The target was bacterial phosphoribosylpyrophosphate synthetase.

Target sequence: MELHAYQTVADAVRDLEKRGFTANFEMIDKKFQAAGSGRTFMSGDLKIVEHYRFEGASDPEELAVVYAIQAVDGTRGNLVDAYGAYANPDLSAFLKDVPISEP

Starting binder: SVEELKARAEEEIMRIIEANPEKSEKAFRALVDEFIPLMDEAGMTEDEKKRFISSMAASYVYKLVRYLDEQEERERRRNQ

The two are predicted to dock like this:
């Protein structure tokens, strides 16, 4: 897993898109899907290959996390969630079953 | 309704981004704080509020990314 020091969440997402992680993943009604297409994925279809946490300048709690995700069907995309107290509980539960890529 | 709150959130998020895209994160955090009592008034549970806030955060990030990409594309075309 490569380490990156992005200053903003937008910088991280834009870089991921340039590196081929162009799908926008989302968790809607307990379904993990690629936005626009509506294609759904099970946790076993996916692999987290990178992740990045972002803190607010005046707030010590982490407020966002970005994941780079690869699916078995070749889809590569990114996923944004709130972190800490506001993290999506459905997404948190789902991601616990998603393997993290080995180097 | 929750649907109406979602539509308002989407509008306010774009307004915040358009006003100052490079320094919009603080304004977005303030918007979330402003929406919490509205979610309470709508009768949302704690988990529903978390899902709503998570959705707001994702919407903000992707709208900001698209806005910045569009501005760069417009400037690139203008400089050709």
């Amino acid at each position: 897993m490569e380490l990156h020091a992005y200053q903003t969440v937008a910088d991280a997402v834009r870089d991921l898109e340039k590196r081929g992680f162009t799908a926008n993943f989302e968790m809607i009604d307990k379904k993990f899907q690629a936005a626009g297409s509506g294609r759904t994925f099970m946790s076993g279809d996916l692999k987290i290959v990178e992740h990045y946490r972002f803190e607010g300048a005046s707030d010590p709690e982490e407020l966002a996390v970005v994941y780079a995700i690869q699916a078995v069907d070749g889809t590569r995309g990114n996923l944004v969630d709130a972190y800490g107290a506001y993290a999506n509980p459905d997404l948190s539960a789902f991601l616990k079953d998603v393997p993290i890529s080995e180097p | 309704s929750v649907e109406e709150l979602k539509a308002r959130a989407e509008e306010e998020i774009m307004r915040i981004i358009e006003a100052n895209p490079e320094k919009s994160e603080k304004a977005f955090r303030a918007l979330v704080d402003e929406f919490i009592p509205l979610m309470d008034e709508a009768g949302m549970t704690e988990d529903e509020k978390k899902r709503f806030i998570s959705s707001m955060a994702a919407s903000y990030v992707y709208k900001l990314v698209r806005y910045l990409d569009e501005q760069e594309e417009r400037e690139r075309r203008r400089n050709q």

All structures and binding outcomes here were predicted from models of the target–binder complex, not measured.

## Trial 1

What p.Arg51Gly/p.Ser54Asp/p.Asp69Glu did to predicted binding, relative to the starting design, was reduce it sharply. Binder Arg51 and Asp69 had formed salt bridges with target Asp90 and Arg14, respectively, while binder Ser54 hydrogen-bonded to target Asp81. The variant could not be placed reliably. Removing one bridge and putting an acid beside Asp81 were both plausible causes.

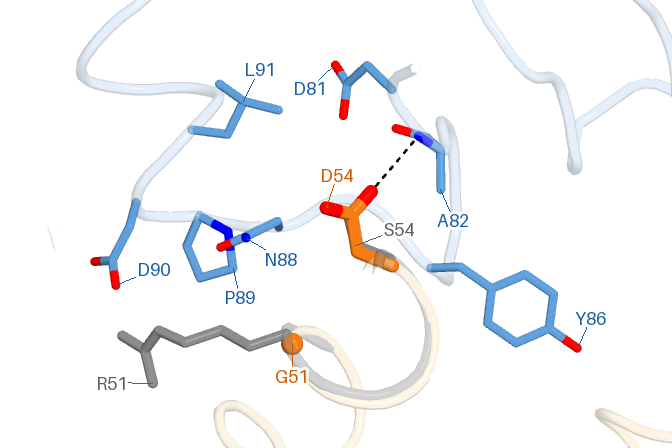
Binder p.Ser54Asp and p.Arg51Gly near target Asp81, Asn88 and Asp90, with old side chains gray, new ones orange and target residues blue. Each close-up shows one of several predicted models, with close polar atoms joined by dashes; the text counts only contacts that most of the models share.

## Trial 2

With p.Lys50Leu/p.Ile53Tyr/p.Tyr62Phe, predicted affinity weakened greatly. Binder Lys50 had rested on target Pro89, and binder Ile53 on target Tyr86. Phenylalanine lacks the hydroxyl with which binder Tyr62 probably made its hydrogen bond to target Asn78, but no dependable pose emerged to separate the three effects.

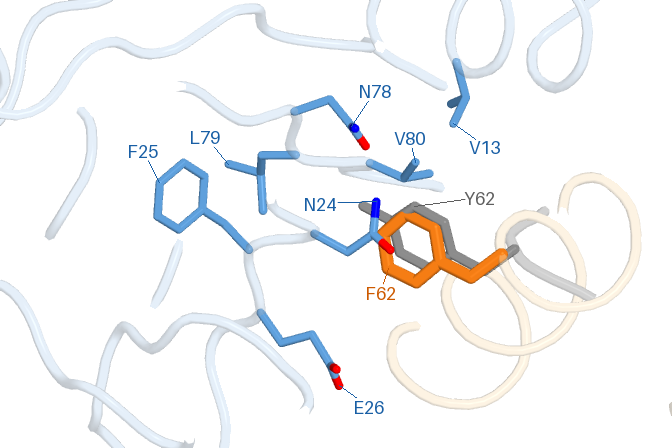
Binder p.Tyr62Phe near target Asn24, Asn78 and Val80.

## Trial 3

The affinity prediction for p.Arg51Gln was a decline from the working design, still the starting sequence. The salt bridge to target Asp90 became a hydrogen bond. Glutamine could reach the acid, so the missing positive charge was the likely cost.

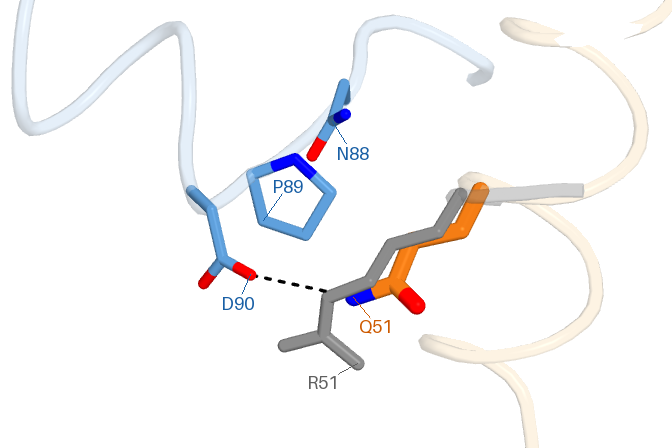
Binder p.Arg51Gln near target Asp90.

## Trial 4

What p.Glu25Arg/p.Arg51Tyr/p.Val61Thr did to modelled binding was cut it severely, leaving the pose uncertain. Binder Glu25 had only grazed the target. The likelier liabilities were losing the charge facing target Asp90 and adding a hydroxyl where binder Val61 had packed against target Val9 and Val80.

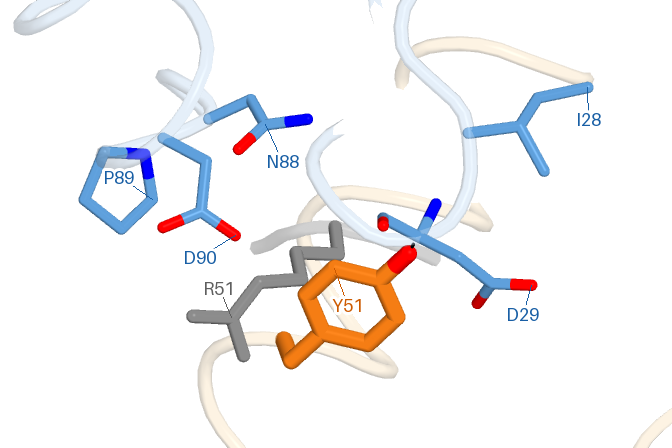
Binder p.Arg51Tyr near target Pro89 and Asp90.

## Trial 5

On its own, p.Ser54Lys greatly weakened predicted affinity, and no credible pose remained. Binder Ser54 had hydrogen-bonded to target Asp81 while lying against target Asn88. Lysine might seem a natural partner for aspartate, but the site probably lacked room for so long a side chain.

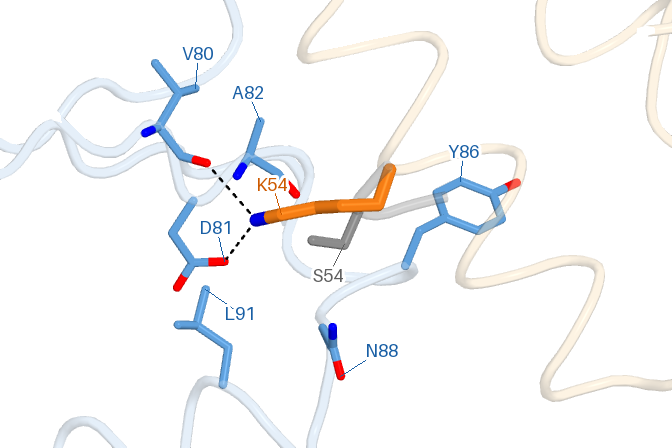
Binder p.Ser54Lys near target Asp81 and Asn88.

## Trial 6

For p.Glu25Arg/p.Arg29Asn/p.Arg66His, computed affinity fell far below the working design's. Binder Arg25 gained a salt bridge to target Glu62, but position 29 gave up its bridge to target Asp59 and its packing on Leu63. Binder His66 found no stable partner. Farther away, binder Asp47 lost target Pro89 and binder Ser54 lost its bond to target Asp81, suggesting a wider disturbance.

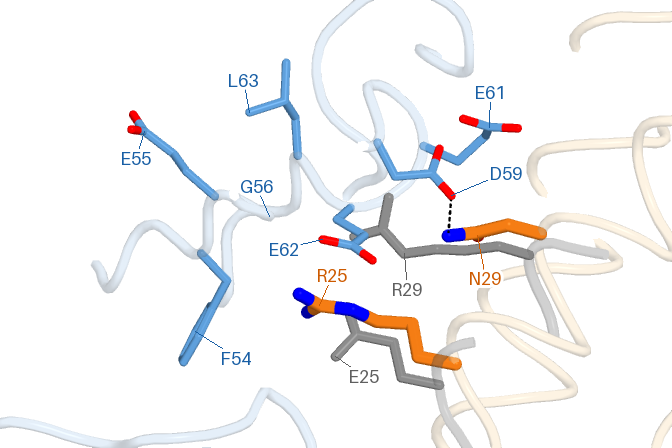
Binder p.Arg29Asn and p.Glu25Arg near target Asp59, Glu62 and Leu63.

## Trial 7

The effect of p.Arg66Val/p.Asp69Asn/p.Glu72Gln on predicted binding was a steep reduction. Binder Asp69 and Glu72 had both paired with target Arg14, while binder Arg66 had brushed target Asn24. Neutralizing both acids may have been too much, though the variant gave no trustworthy pose to check.

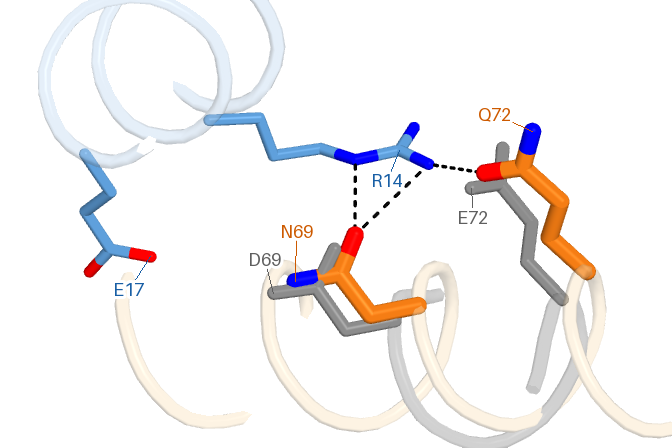
Binder p.Asp69Asn and p.Glu72Gln near target Arg14 and Glu17.

## Trial 8

With p.Glu25Arg/p.Tyr62Trp/p.Val65Gln, expected affinity weakened drastically, and the binder's placement was unresolved. Binder Tyr62 had fitted against target Asn24 and Val80, and binder Val65 against target Ala10, Val13 and Arg14. A bulkier ring and a longer, polar side chain could each have spoiled that fit.

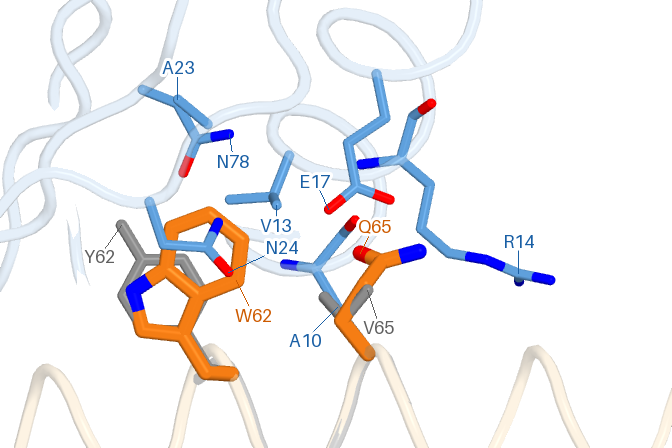
Binder p.Tyr62Trp and p.Val65Gln, laid onto the earlier design's pose, near target Ala10, Val13, Asn24 and Asn78.

## Trial 9

The prediction for p.Asp69Asn showed no real departure from the working design. A hydrogen bond replaced the salt bridge to target Arg14, and the repulsion from target Glu17 disappeared, so loss and relief may have cancelled. Trial 7's result therefore seemed to require at least one of its other mutations.

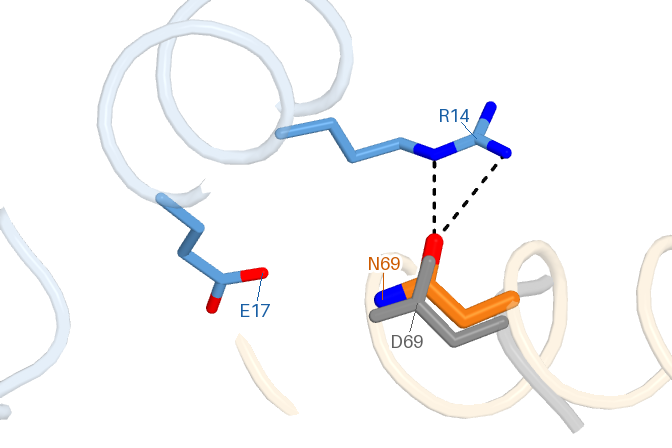
Binder p.Asp69Asn near target Arg14 and Glu17.

## Trial 10

What p.Val61Asp did to predicted binding was lower it drastically, with no reliable pose. Binder Val61 had sat against target Val9 and Val80. Burying a carboxylate between those hydrocarbon side chains would strip away its water without supplying a partner.

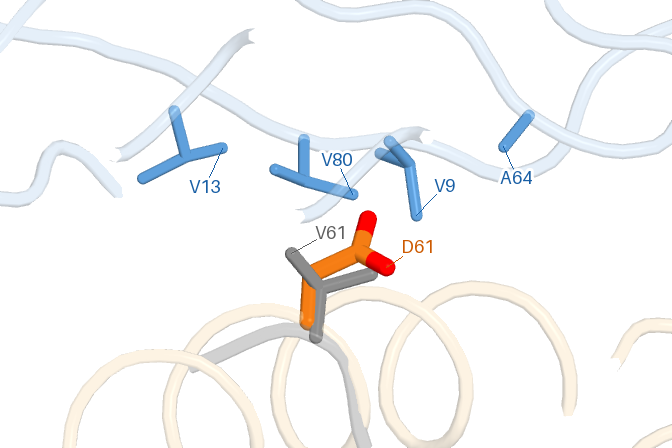
Binder p.Val61Asp, laid onto the earlier design's pose, near target Val9 and Val80.

## Trial 11

The p.Ala57Thr mutation improved predicted affinity. Binder Thr57 kept alanine's packing on target Ala82, and binder Lys50 gained contact with target Tyr86. The slightly larger, branched side chain may have filled the space better. This variant became the working design.

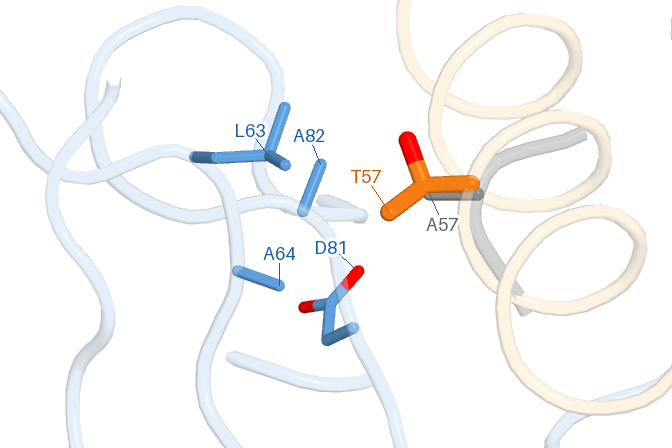
Binder p.Ala57Thr near target Ala82.

## Trial 12

For p.Asp47Ile/p.Arg51Met/p.Glu72Arg, the prediction was a large decline from the new working design. Binder Ile47 barely reached target Pro89, and binder Met51 could not keep the bridge to target Asp90. At binder position 72, attraction to target Arg14 turned into repulsion. Binder Ala58 also lost contact with target Val80. Any of these could have contributed.

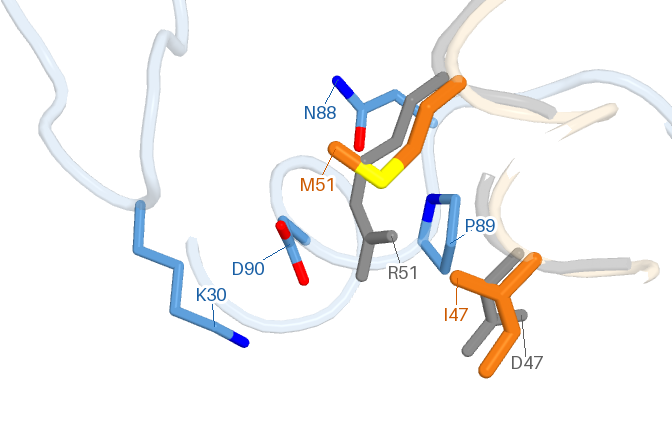
Binder p.Arg51Met and p.Asp47Ile near target Pro89 and Asp90.

## Trial 13

The effect of p.Thr57Asn on modelled binding was to reduce it. Binder Asn57 hardly touched target Ala82, binder Ala58 came off target Val80, and binder Glu25 and Phe28 came off target Leu63. Target Glu62 gained a bridge to binder Arg29 but also an unfavorable neighbor in binder Asp33. Added size alone evidently did not help; threonine's shape and methyl group probably mattered.

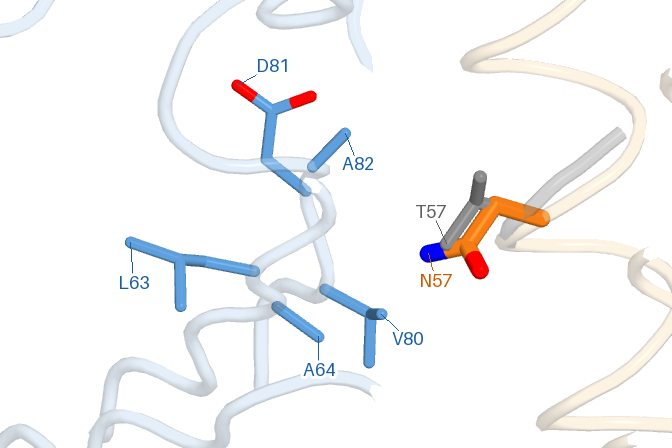
Binder p.Thr57Asn near target Leu63, Val80 and Ala82.

## Trial 14

With p.Glu25Gln/p.Leu68Phe/p.Asp69Thr, predicted affinity stayed about where it was. Binder position 25 lost its packing on target Leu63, binder Phe68 lay on target Arg14 as leucine had, and binder Thr69 made no lasting contact. These positions looked tolerant, although opposing effects could have cancelled. The mutations were not kept.

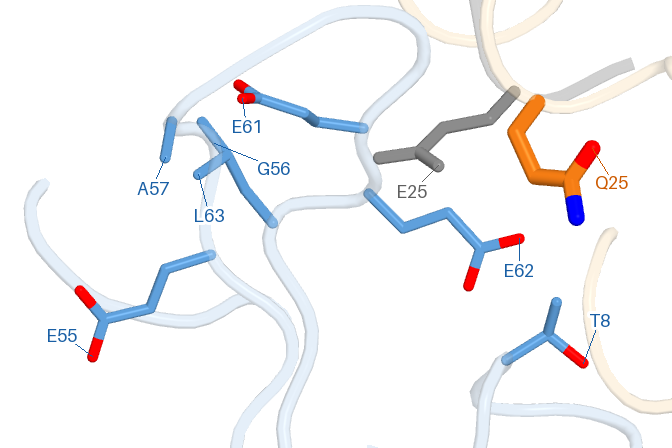
Binder p.Glu25Gln near target Glu61 and Leu63.

## Trial 15

The prediction for p.Val61Pro was a steep decline from the working design. Proline still packed on target Val9 and Val80, but it lacks the backbone NH that a helix needs. Distortion could explain why binder Glu25 and Phe28 left target Leu63 and binder Asp47 left target Pro89. New contacts from binder Arg29 to target Glu62 and binder Arg51 to target Pro89 did not compensate.

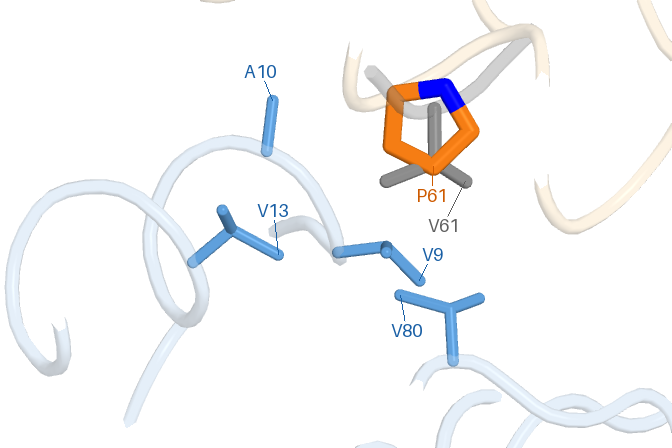
Binder p.Val61Pro near target Val9 and Val80.

## Trial 16

What p.Glu25Arg did to predicted binding was essentially nothing, and it was not kept. Binder Arg25 formed salt bridges with target Asp59 and Glu62, but both it and binder Phe28 lost their packing on target Leu63, perhaps an even trade. This suggested that the other mutations drove the declines in trials 4, 6 and 8, although those lacked binder Thr57.

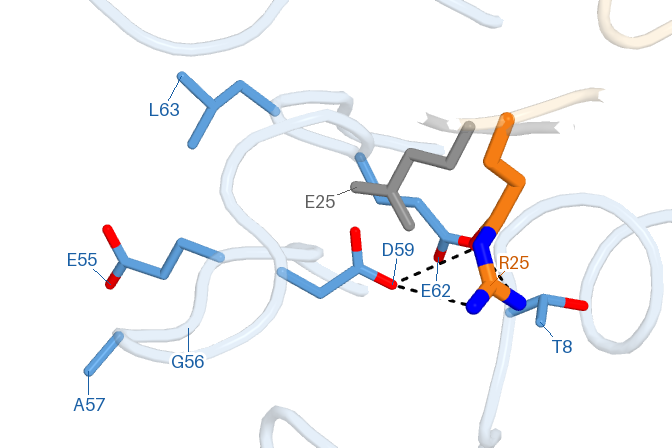
Binder p.Glu25Arg near target Asp59, Glu62 and Leu63.

## Trial 17

Together, p.Arg29Glu/p.Ile36Leu/p.Glu70Ala improved predicted affinity and were carried forward. Binder Arg29 had only skimmed the target in the working design, whereas Glu29 packed on target Gly56 and Ala57 and hydrogen-bonded to the backbone of target Ala57 and Ser58. A carboxylate suits a loop's exposed NH groups. Binder Leu36 turned a glancing contact with target Tyr86 into packing, while position 70 had no steady partner before or after. No mutation was tested alone, so the credit could not be divided.

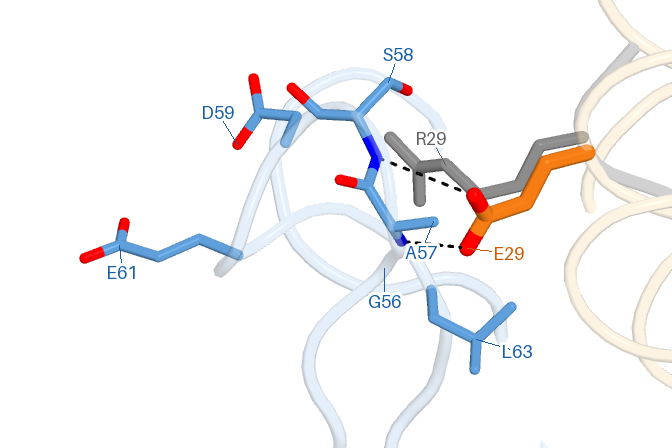
Binder p.Arg29Glu near target Gly56, Ala57 and Ser58.

## The final design

The best design carried p.Arg29Glu/p.Ile36Leu/p.Ala57Thr/p.Glu70Ala. It had a confidently modelled interface and was predicted to bind far better than the start.

Final binder: SVEELKARAEEEIMRIIEANPEKSEKAFEALVDEFLPLMDEAGMTEDEKKRFISSMTASYVYKLVRYLDAQEERERRRNQ

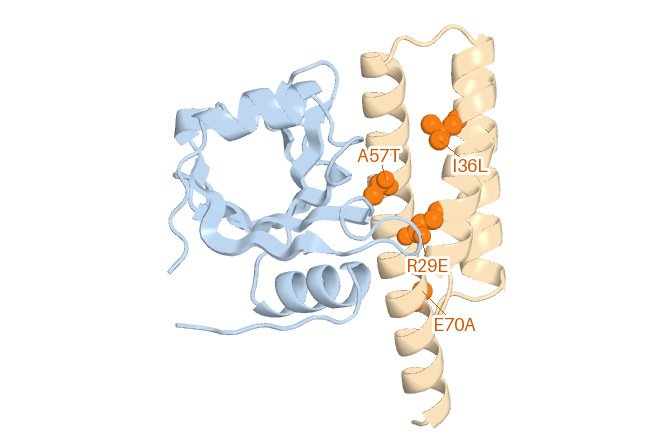
The whole final complex, with the target pale blue, the binder pale orange and side chains that differ from the start as orange spheres.

## What this target wants

The predictions favored a closely fitting third binder helix. The firmest evidence, from single mutations, supported Arg51 for a positive charge at target Asp90, small polar Ser54 at target Asp81, compact Thr57 on target Ala82, and nonpolar Val61 on target Val9 and Val80.

With less direct evidence, they favored keeping binder Tyr62 at target Asn78, Val65 on target Ala10 and Val13, and acidic Glu72 at target Arg14. From the second helix, the preferred combination put Glu29 against the target's Gly56–Ser58 loop and Leu36 on target Tyr86, with Phe28 packed on target Leu63.

Binder positions 25 and 69, and possibly 68, looked flexible. The predictions disfavored a neutral residue at 51, lysine at 54, asparagine at 57, and aspartate or proline at 61. Extra salt bridges brought no predicted gain when packing was lost alongside them.